How can an antibody grip a surface crowded with carboxylates? This site on a SinR family protein from Microbacteriaceae mixes acidic side chains, which are costly to strip of water, with nonpolar patches and exposed backbone. All structures and binding outcomes here are computed, not measured.

Target: MAKYLLSYDLSSPVRNYDDLIKHLESTYGADGHVLESVWLIDSQDSIGDVRDAAREFIDANDKLMVVALKENVGHRWATANLDSVSRWFKGH

Starting antibody Fv: VH: QVQLVQSGAEVKKPGASVKVSCKASGYTETVKSIGWFRQAPGQGLEWIGDIFLKYGVTNYNEIFKGKATMTADTSTNTAYMELSSLRSEDTAVYYCSRTFEQHIYDYWGQGTLVTVSS VL: DIQMTQRPDSLSASVGDRVTMSCKSSQSLYDSGTGINYLTWYQQKPGQPPKLLIYWGSTRYSGVPDRFSGSGSGTDFTFTISSLQPEDIATYYCQNALSRPATFGQGTKVEIK

Predicted complex (target, then binder):
């Protein structure tokens, strides 16, 4: 299992991204949706596969990144006005 | 080095359904996503949708939602597209293609003619 | 949806001629983040599937002869065959690769005089 941070910037103001959100929820879990456009992911899939599956739901002028979180070191975070990150790490 | 082989031509009556197959061979590890297309006689190409094979994740052209259903069988490297409630306007050649880059398609199946007539 | 309009619908030329055709999109296919024009060109011979020739506006796909080229940017694109060969008889399609749905032009049919 590897942990990732996934984030996107969707260019089309009229494009409905419900399908992208449904994909991320069903594949990785809704509890990882920590900010409007930011996801924490725990998966056996490679970083390339995580990116490639999400690409099916975005256009060439949309932006998406996936960053691997370092394993085997205690994760640290600081948040304001949310507890979803803390809950996610406790469960993953 | 990838080949896409589609199922054979079909003749159907209005109201029936048809399922077209698209089997990948060769360097199949490079076949991550398959696009489906329609070309009516004497007409241009229409994109139906893409399917990401590993998860069966689908992305449809809005005009084909409710008409087309794409699925995949990764154990056989085969994509499927089912068309429902066929009408005479659905008479066309249907193609599958490998997605080389997002919305760029480099290897194409030979096409499957679907004829809908009474 | 991005509409793709090709001109002319058909053309006739002699072997060895330089052939050009245009493709216009209803909105820009340029993305400033990548610097790429997301416009693709395909060749389709009668009874055959489409064949990828040019992607990202001007990048030639592997194995495509260098007589085929693409140029232009934004909404206005040109496809050129520098010296028409008998095997180039086909219909040529441009395609929007920027955003869903992937849309095609109506095609330009190329014939030999």
């Amino acid at each position: 299992m590897a942990k990732y941070l996934l984030s996107y910037d969707l260019s089309s103001p009229v494009r409905n991204y419900d399908d992208l959100i449904k994909h991320l929820e069903s594949t990785y879990g809704a509890d990882g949706h920590v900010l409007e456009s930011v996801w924490l992911i725990d998966s056996q899939d490679s970083i390339g596969d995580v990116r490639d599956a999400a690409r099916e739901f975005i256009d060439a002028n949309d932006k998406l990144m996936v960053v691997a979180l370092k394993e085997n070191v205690g994760h640290r975070w600081a948040t304001a006005n949310l507890d979803s990150v803390s809950r996610w790490f406790k469960g993953h | 080095q990838v080949q896409l082989v589609q199922s054979g031509a079909e003749v159907k009556k209005p109201g029936a359904s048809v399922k077209v197959s698209c089997k990948a061979s060769g360097y199949t590890e490079t076949v991550k996503s398959i696009g489906w297309f329609r070309q009516a006689p004497g007409q241009g190409l229409e994109w139906i949708g893409d399917i990401f094979l590993k998860y069966g994740v689908t992305n449809y052209n809005e005009i084909f939602k409710g008409k087309a259903t794409m699925t995949a069988d990764t154990s056989t490297n085969t994509a499927y597209m089912e068309l429902s409630s066929l009408r005479s306007e659905d008479t066309a050649v249907y193609y599958c293609s490998r997605t080389f880059e997002q919305h760029i398609y480099d290897y194409w199946g030979q096409g499957t003619l679907v004829t809908v007539s009474s | 949806d991005i509409q793709m309009t090709q001109r002319p619908d058909s053309l006739s030329a002699s072997v060895g001629d330089r052939v050009t055709m245009s493709c216009k999109s209803s909105q820009s296919l340029y993305d400033s983040g990548t610097g790429i024009n997301y416009l693709t060109w395909y060749q389709q011979k009668p009874g055959q599937p489409p064949k990828l020739l040019i992607y990202w506006g001007s990048t030639r796909y592997s194995g495509v002869p260098d007589r085929f080229s693409g140029s232009g940017s934004g909404t206005d694109f040109t496809f050129t065959i520098s010296s028409l060969q008998p095997e180039d008889i086909a219909t040529y399609y441009c395609q929007n690769a920027l955003s869903r749905p992937a849309t095609f032009g109506q095609g330009t049919k190329v014939e030999i005089k």

Numbering is sequential along each chain. Binder residues are marked VH or VL; all others belong to the target.

## Candidate 1

What do VH Thr58 to Ala, VH Thr99 to Val and VL Ala97 to Gly do to the starting design?

Prediction: Computed affinity rises sharply, making this the current lead. Before and after, VH 58 only grazes Phe57, VL 97 grazes Ala60, and VH 99 has no consistent contact. Elsewhere, VH Tyr55 gains packing against Thr27, VH Val57 against His23, and VH Asn59 against Phe57, suggesting an indirect benefit from resettled loops.

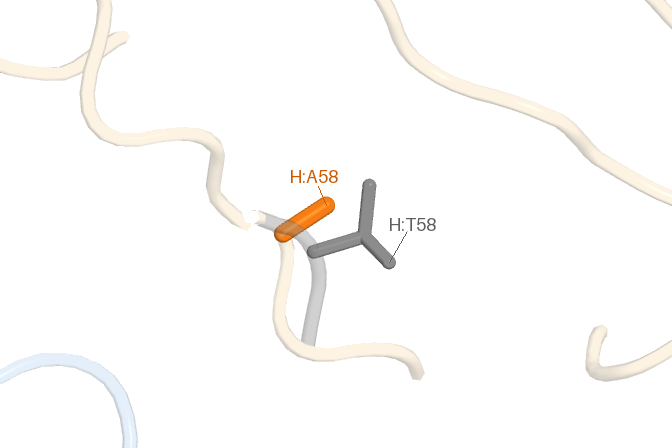
VH Thr58 to Ala, with no target residue near enough to draw; close-ups show old side chains gray, new ones orange and target residues blue. Only one of the repeated predictions is pictured each time, with dashes for its possible hydrogen bonds; the text goes by what most predictions agree on, which may be fewer bonds.

## Candidate 2

How does the current lead respond to VH Lys54 to Asp, VH Tyr55 to Thr, VL Tyr38 to Val and VL Leu98 to Ile?

Prediction: Modelled affinity falls steeply, and no reliable pose emerges. VH Lys54 pairs with Asp45 and Asp49 in the lead, so an acid there probably turns attraction into repulsion. Two contacting tyrosine rings also disappear.

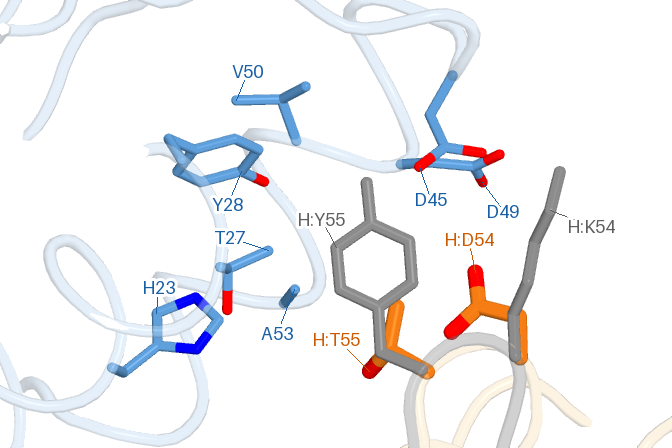
VH Tyr55 to Thr and VH Lys54 to Asp, overlaid on the earlier pose near Asp45, Asp49 and Ala53.

## Candidate 3

What follows from VH Ser33 to Gly, VH Asp50 to Glu, VH Phe52 to Glu and VL Arg100 to Tyr?

Prediction: This is expected to be a much weaker binder. Its placement is uncertain, but an acid replaces the ring lying against Asp52, Ala53 and Glu56, plausibly repelling that helix. The side chains that hydrogen-bond to Glu56 and salt-bridge to Asp59 are also removed.

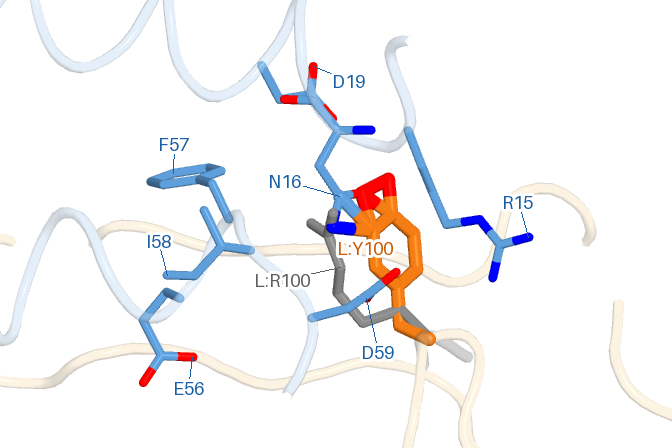
VL Arg100 to Tyr near Arg15, Phe57, Ile58 and Asp59.

## Candidate 4

How do VH Asp50 to Phe, VH Phe52 to Ile, VH Asn59 to Ser and VL Tyr38 to Phe fare?

Prediction: Expected affinity is about level, so the lead stays. VH Phe50 replaces a like-charge approach to Glu56 with packing, VH Ile52 touches Ala53 and Phe57, VH Ser59 hydrogen-bonds to Asp19, and VL Phe38 still covers Ala60. Losing packing on Asp49 and the salt bridge from VH Lys65 to Asp19 may offset any gains.

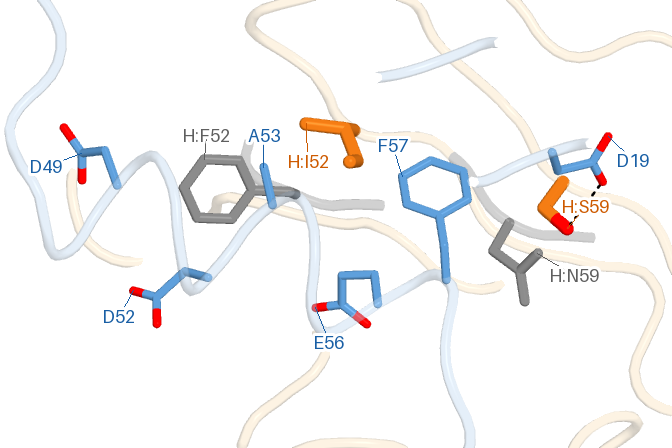
VH Phe52 to Ile and VH Asn59 to Ser near Asp19, Ala53, Glu56 and Phe57.

## Candidate 5

What about VH Asp50 to Ser, VH Ala58 to Ser, VL Asp31 to Glu and VL Gly97 to Asn?

Prediction: The set is computed to be roughly neutral and is not kept. VH Ser50 hydrogen-bonds to Glu56, VL Glu31 preserves packing on Asn61, and the other two remain peripheral. The contacts do not explain why removing an acid beside Glu56 brings no net gain.

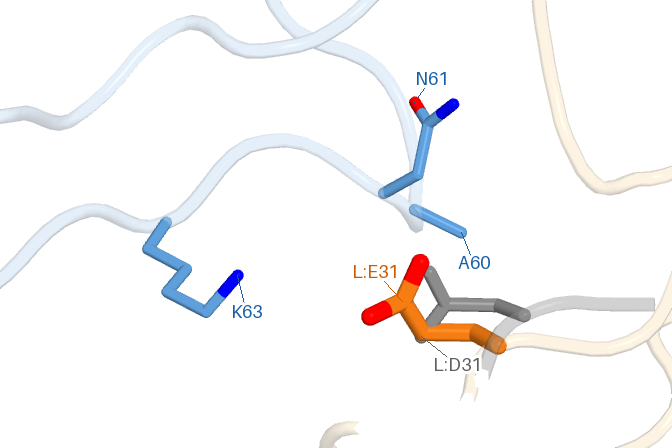
VL Asp31 to Glu near Ala60, Asn61 and Lys63.

## Candidate 6

What happens with VH Gln102 to Ile, VH His103 to Leu, VL Gly33 to Asp and VL Tyr38 to Phe?

Prediction: A stronger binder is expected, and all four mutations carry forward. VH Ile102 trades a hydrogen bond to the Ile58 backbone for packing along Ile58, Asp59 and Ala60. VL Asp33 forms a salt bridge with Lys63, where glycine offers no steady contact. Both plausibly help, though neither is tested alone. VH Leu103 has no steady partner, and VL Phe38 stays against Ala60.

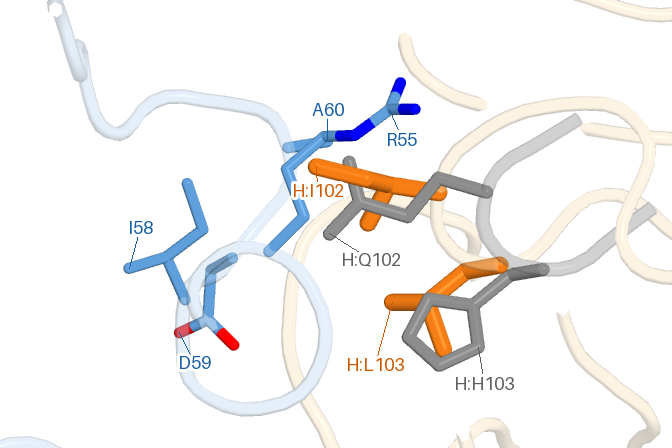
VH Gln102 to Ile and VH His103 to Leu, with Arg55, Ile58, Asp59 and Ala60.

## Candidate 7

Where do VH Ser33 to Met, VH Ile51 to Asn and VH Phe52 to Gly take the design?

Prediction: Computed affinity drops far below the current lead's, with no dependable pose. Glycine cannot replace the ring's packing, and methionine lacks the hydroxyl that bonds to Glu56, so the hold on that helix probably suffers.

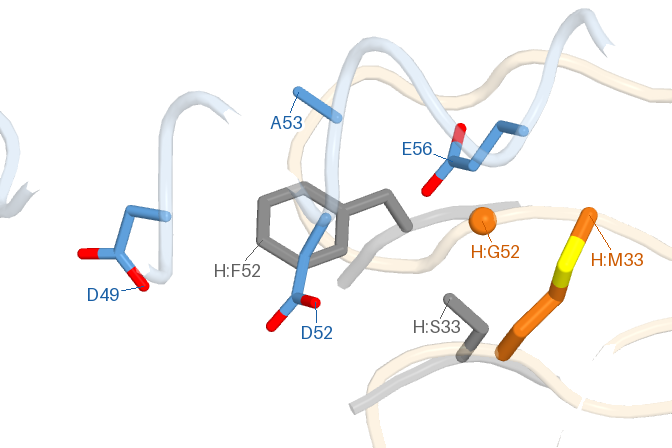
VH Phe52 to Gly and VH Ser33 to Met near Asp52, Ala53 and Glu56.

## Candidate 8

What is the effect of VH Phe52 to Tyr, VH Val57 to Phe, VH Ile102 to Val and VL Leu98 to Arg?

Prediction: The combination is computed to be strongly unfavorable. All four original side chains pack against the target. Extra bulk where VH Val57 meets His23 and Phe57 might cause crowding, but the pose is too uncertain to identify a cause.

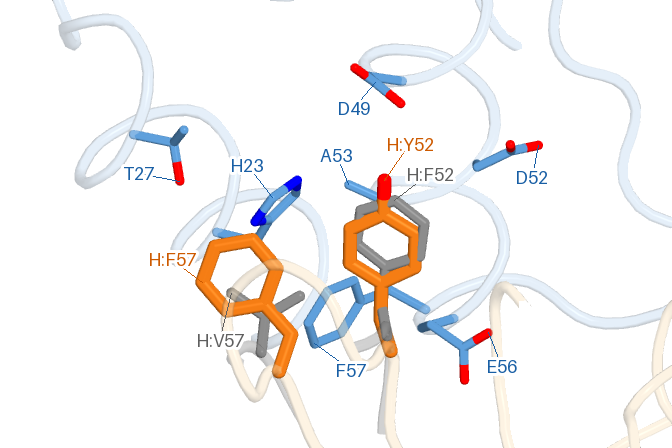
VH Phe52 to Tyr and VH Val57 to Phe near His23, Ala53, Glu56 and Phe57.

## Candidate 9

How do VL Asp31 to Tyr, VL Phe38 to Trp and VL Arg100 to Asn compare with the current lead?

Prediction: Expected affinity falls substantially. VL Arg100 hydrogen-bonds to the backbones of Arg55, Glu56 and Ile58, bonds that the shorter asparagine loses. VL Tyr31 and VL Trp38 still touch Asn61 and Ala60 respectively, but VH Ile102 loses packing on Ile58 and Ala60, perhaps displaced by the larger tryptophan.

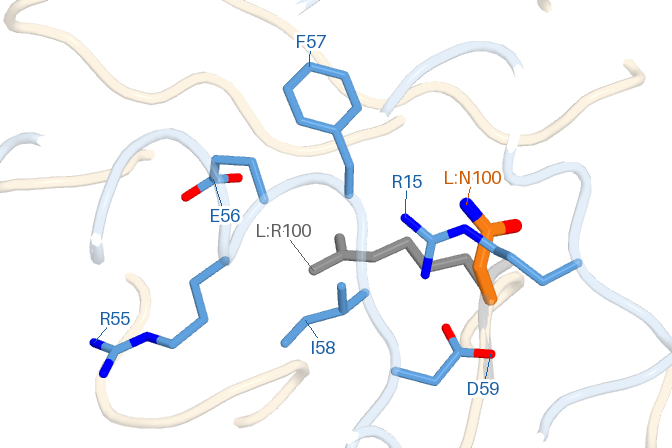
VL Arg100 to Asn near Arg15, Arg55, Glu56, Ile58 and Asp59.

## Candidate 10

What comes of VH Tyr55 to His with VH Ala58 to Trp?

Prediction: The pair is expected to give a far weaker binder. Histidine keeps the hydrogen bond to Asp45 but loses tyrosine's packing on Thr27, Asp49 and Ala53. VH Trp58 only brushes Phe57, as alanine does, though its bulk could disturb the loop.

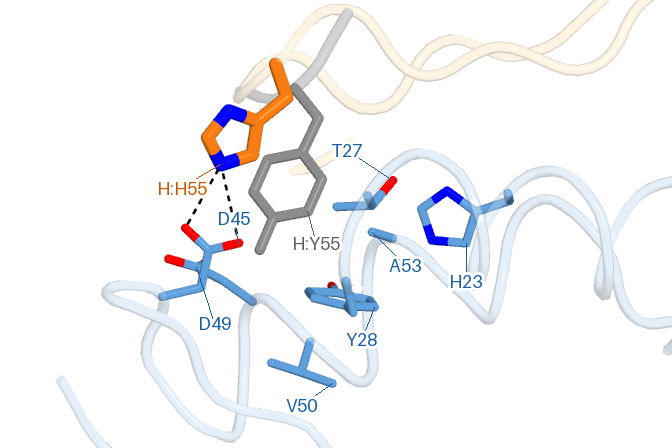
VH Tyr55 to His near Thr27, Asp45, Asp49 and Ala53.

## Candidate 11

How do VH Ile102 to Leu, VL Phe38 to Trp, VL Leu98 to Asn and VL Ser99 to Asp perform?

Prediction: Modelled affinity falls markedly. VL Asp99 puts negative charge against Asp59, a likely penalty. VH Leu102 loses contact with Ile58, and VL Asn98 keeps its backbone bond to Ala60 but stops packing on Asn61. New salt bridges elsewhere apparently cannot compensate.

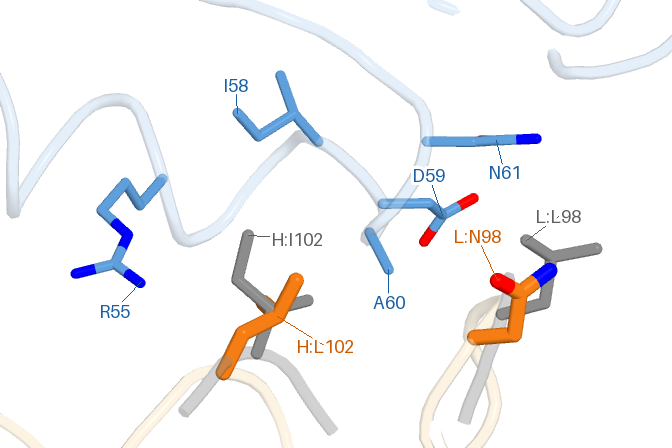
VH Ile102 to Leu and VL Leu98 to Asn near Ile58, Asp59, Ala60 and Asn61.

## Candidate 12

What results from VH Phe52 to Ile, VH Tyr55 to Arg and VH Glu101 to Tyr?

Prediction: These mutations are computed to be highly unfavorable, leaving the pose unresolved. Arginine might seem suited to Asp45 and Asp49, but two packing rings vanish together. VH Ile52 is tolerated in candidate 4, which points toward the other mutations or the changed context.

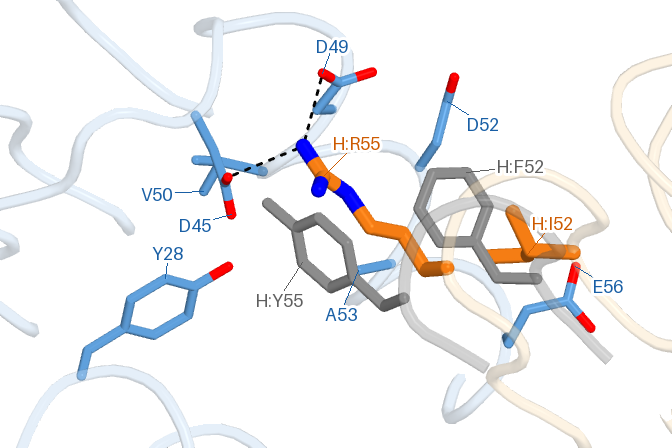
VH Tyr55 to Arg and VH Phe52 to Ile near Asp45, Asp49, Asp52 and Ala53.

## Candidate 13

What do VH Tyr55 to Leu and VL Asp31 to Tyr do together?

Prediction: Modelled affinity rises, and this becomes the current lead. VL Tyr31 keeps packing on Asn61 and adds a hydrogen bond to its backbone. VH Leu55 gives up the Asp45 hydrogen bond but still packs against Asp45 and Asp49, while VH Phe52 gains Asp49 and VH Val57 gains Ala53. Fit may therefore matter more than hydrogen bonding at VH 55. VL Tyr31 also appears in candidate 9, suggesting that its companions cause that decline.

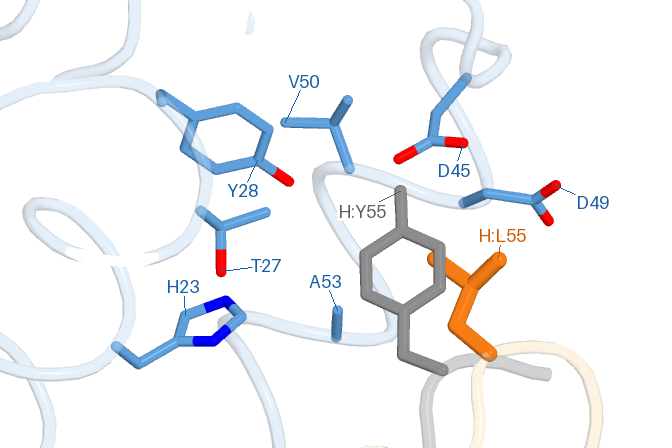
VH Tyr55 to Leu near Thr27, Asp45, Asp49 and Ala53.

## Candidate 14

How does the design take VH Val57 to Asn and VL Tyr31 to Leu?

Prediction: A much weaker binder is expected. VH Asn57 keeps valine's neighbors and even bonds to the Ala53 backbone, but burying an amide beside Phe57 may cost more than that bond returns. VL Leu31 loses the hydrogen bond to Asn61, and VH Leu55 slips off Asp49.

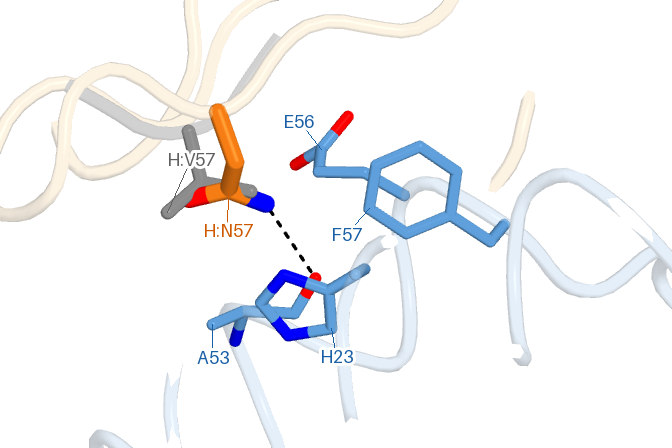
VH Val57 to Asn near His23, Ala53, Glu56 and Phe57.

## Candidate 15

What about VH Ile51 to Tyr, VH Lys54 to Tyr, VH Val57 to Gln and VH Asn59 to Glu?

Prediction: Computed affinity falls heavily, and the binder cannot be placed reliably. Likely costs include removing the salt bridge to Asp49, making the contact with Phe57 polar, and setting an acid where VH Asn59 bonds to the Glu56 backbone.

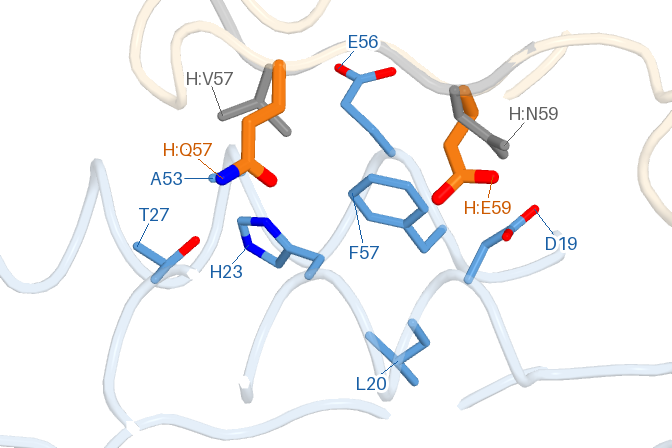
VH Asn59 to Glu and VH Val57 to Gln, overlaid on the earlier pose near His23, Ala53, Glu56 and Phe57.

## What the predictions favor

Candidate 13 is the best design, with predicted affinity far above the start. It combines its own mutations with those of candidates 1 and 6.

Final design: VH: QVQLVQSGAEVKKPGASVKVSCKASGYTETVKSIGWFRQAPGQGLEWIGDIFLKLGVANYNEIFKGKATMTADTSTNTAYMELSSLRSEDTAVYYCSRVFEILIYDYWGQGTLVTVSS VL: DIQMTQRPDSLSASVGDRVTMSCKSSQSLYYSDTGINFLTWYQQKPGQPPKLLIYWGSTRYSGVPDRFSGSGSGTDFTFTISSLQPEDIATYYCQNGLSRPATFGQGTKVEIK

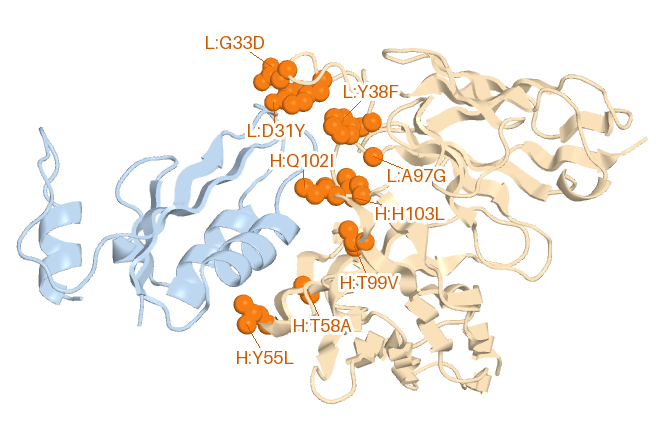
The final complex, with the target pale blue, the binder pale orange and side chains that differ from the start as orange spheres.

Because mutations come in groups, preferences at single positions are inferences. Along the acidic helix, the predictions favor nonpolar packing from VH Phe52, VH Leu55 and VH Val57. Around these, VH Lys32 and VH Lys54 pair with Asp52 and Asp49, while VH Ser33 and VH Asn59 hydrogen-bond to Glu56.

From Arg55 to Lys63, they favor hydrophobic side chains at VH Ile102, VL Phe38 and VL Leu98, hydrogen bonds to the target backbone from VL Arg100 and VL Tyr31, and an acid at VL 33 facing Lys63.

They disfavor combinations that add acids beside target carboxylates, strip the packing from VH 52, make VH 57 polar or bulky, put tryptophan at VL 38, or replace VL Arg100.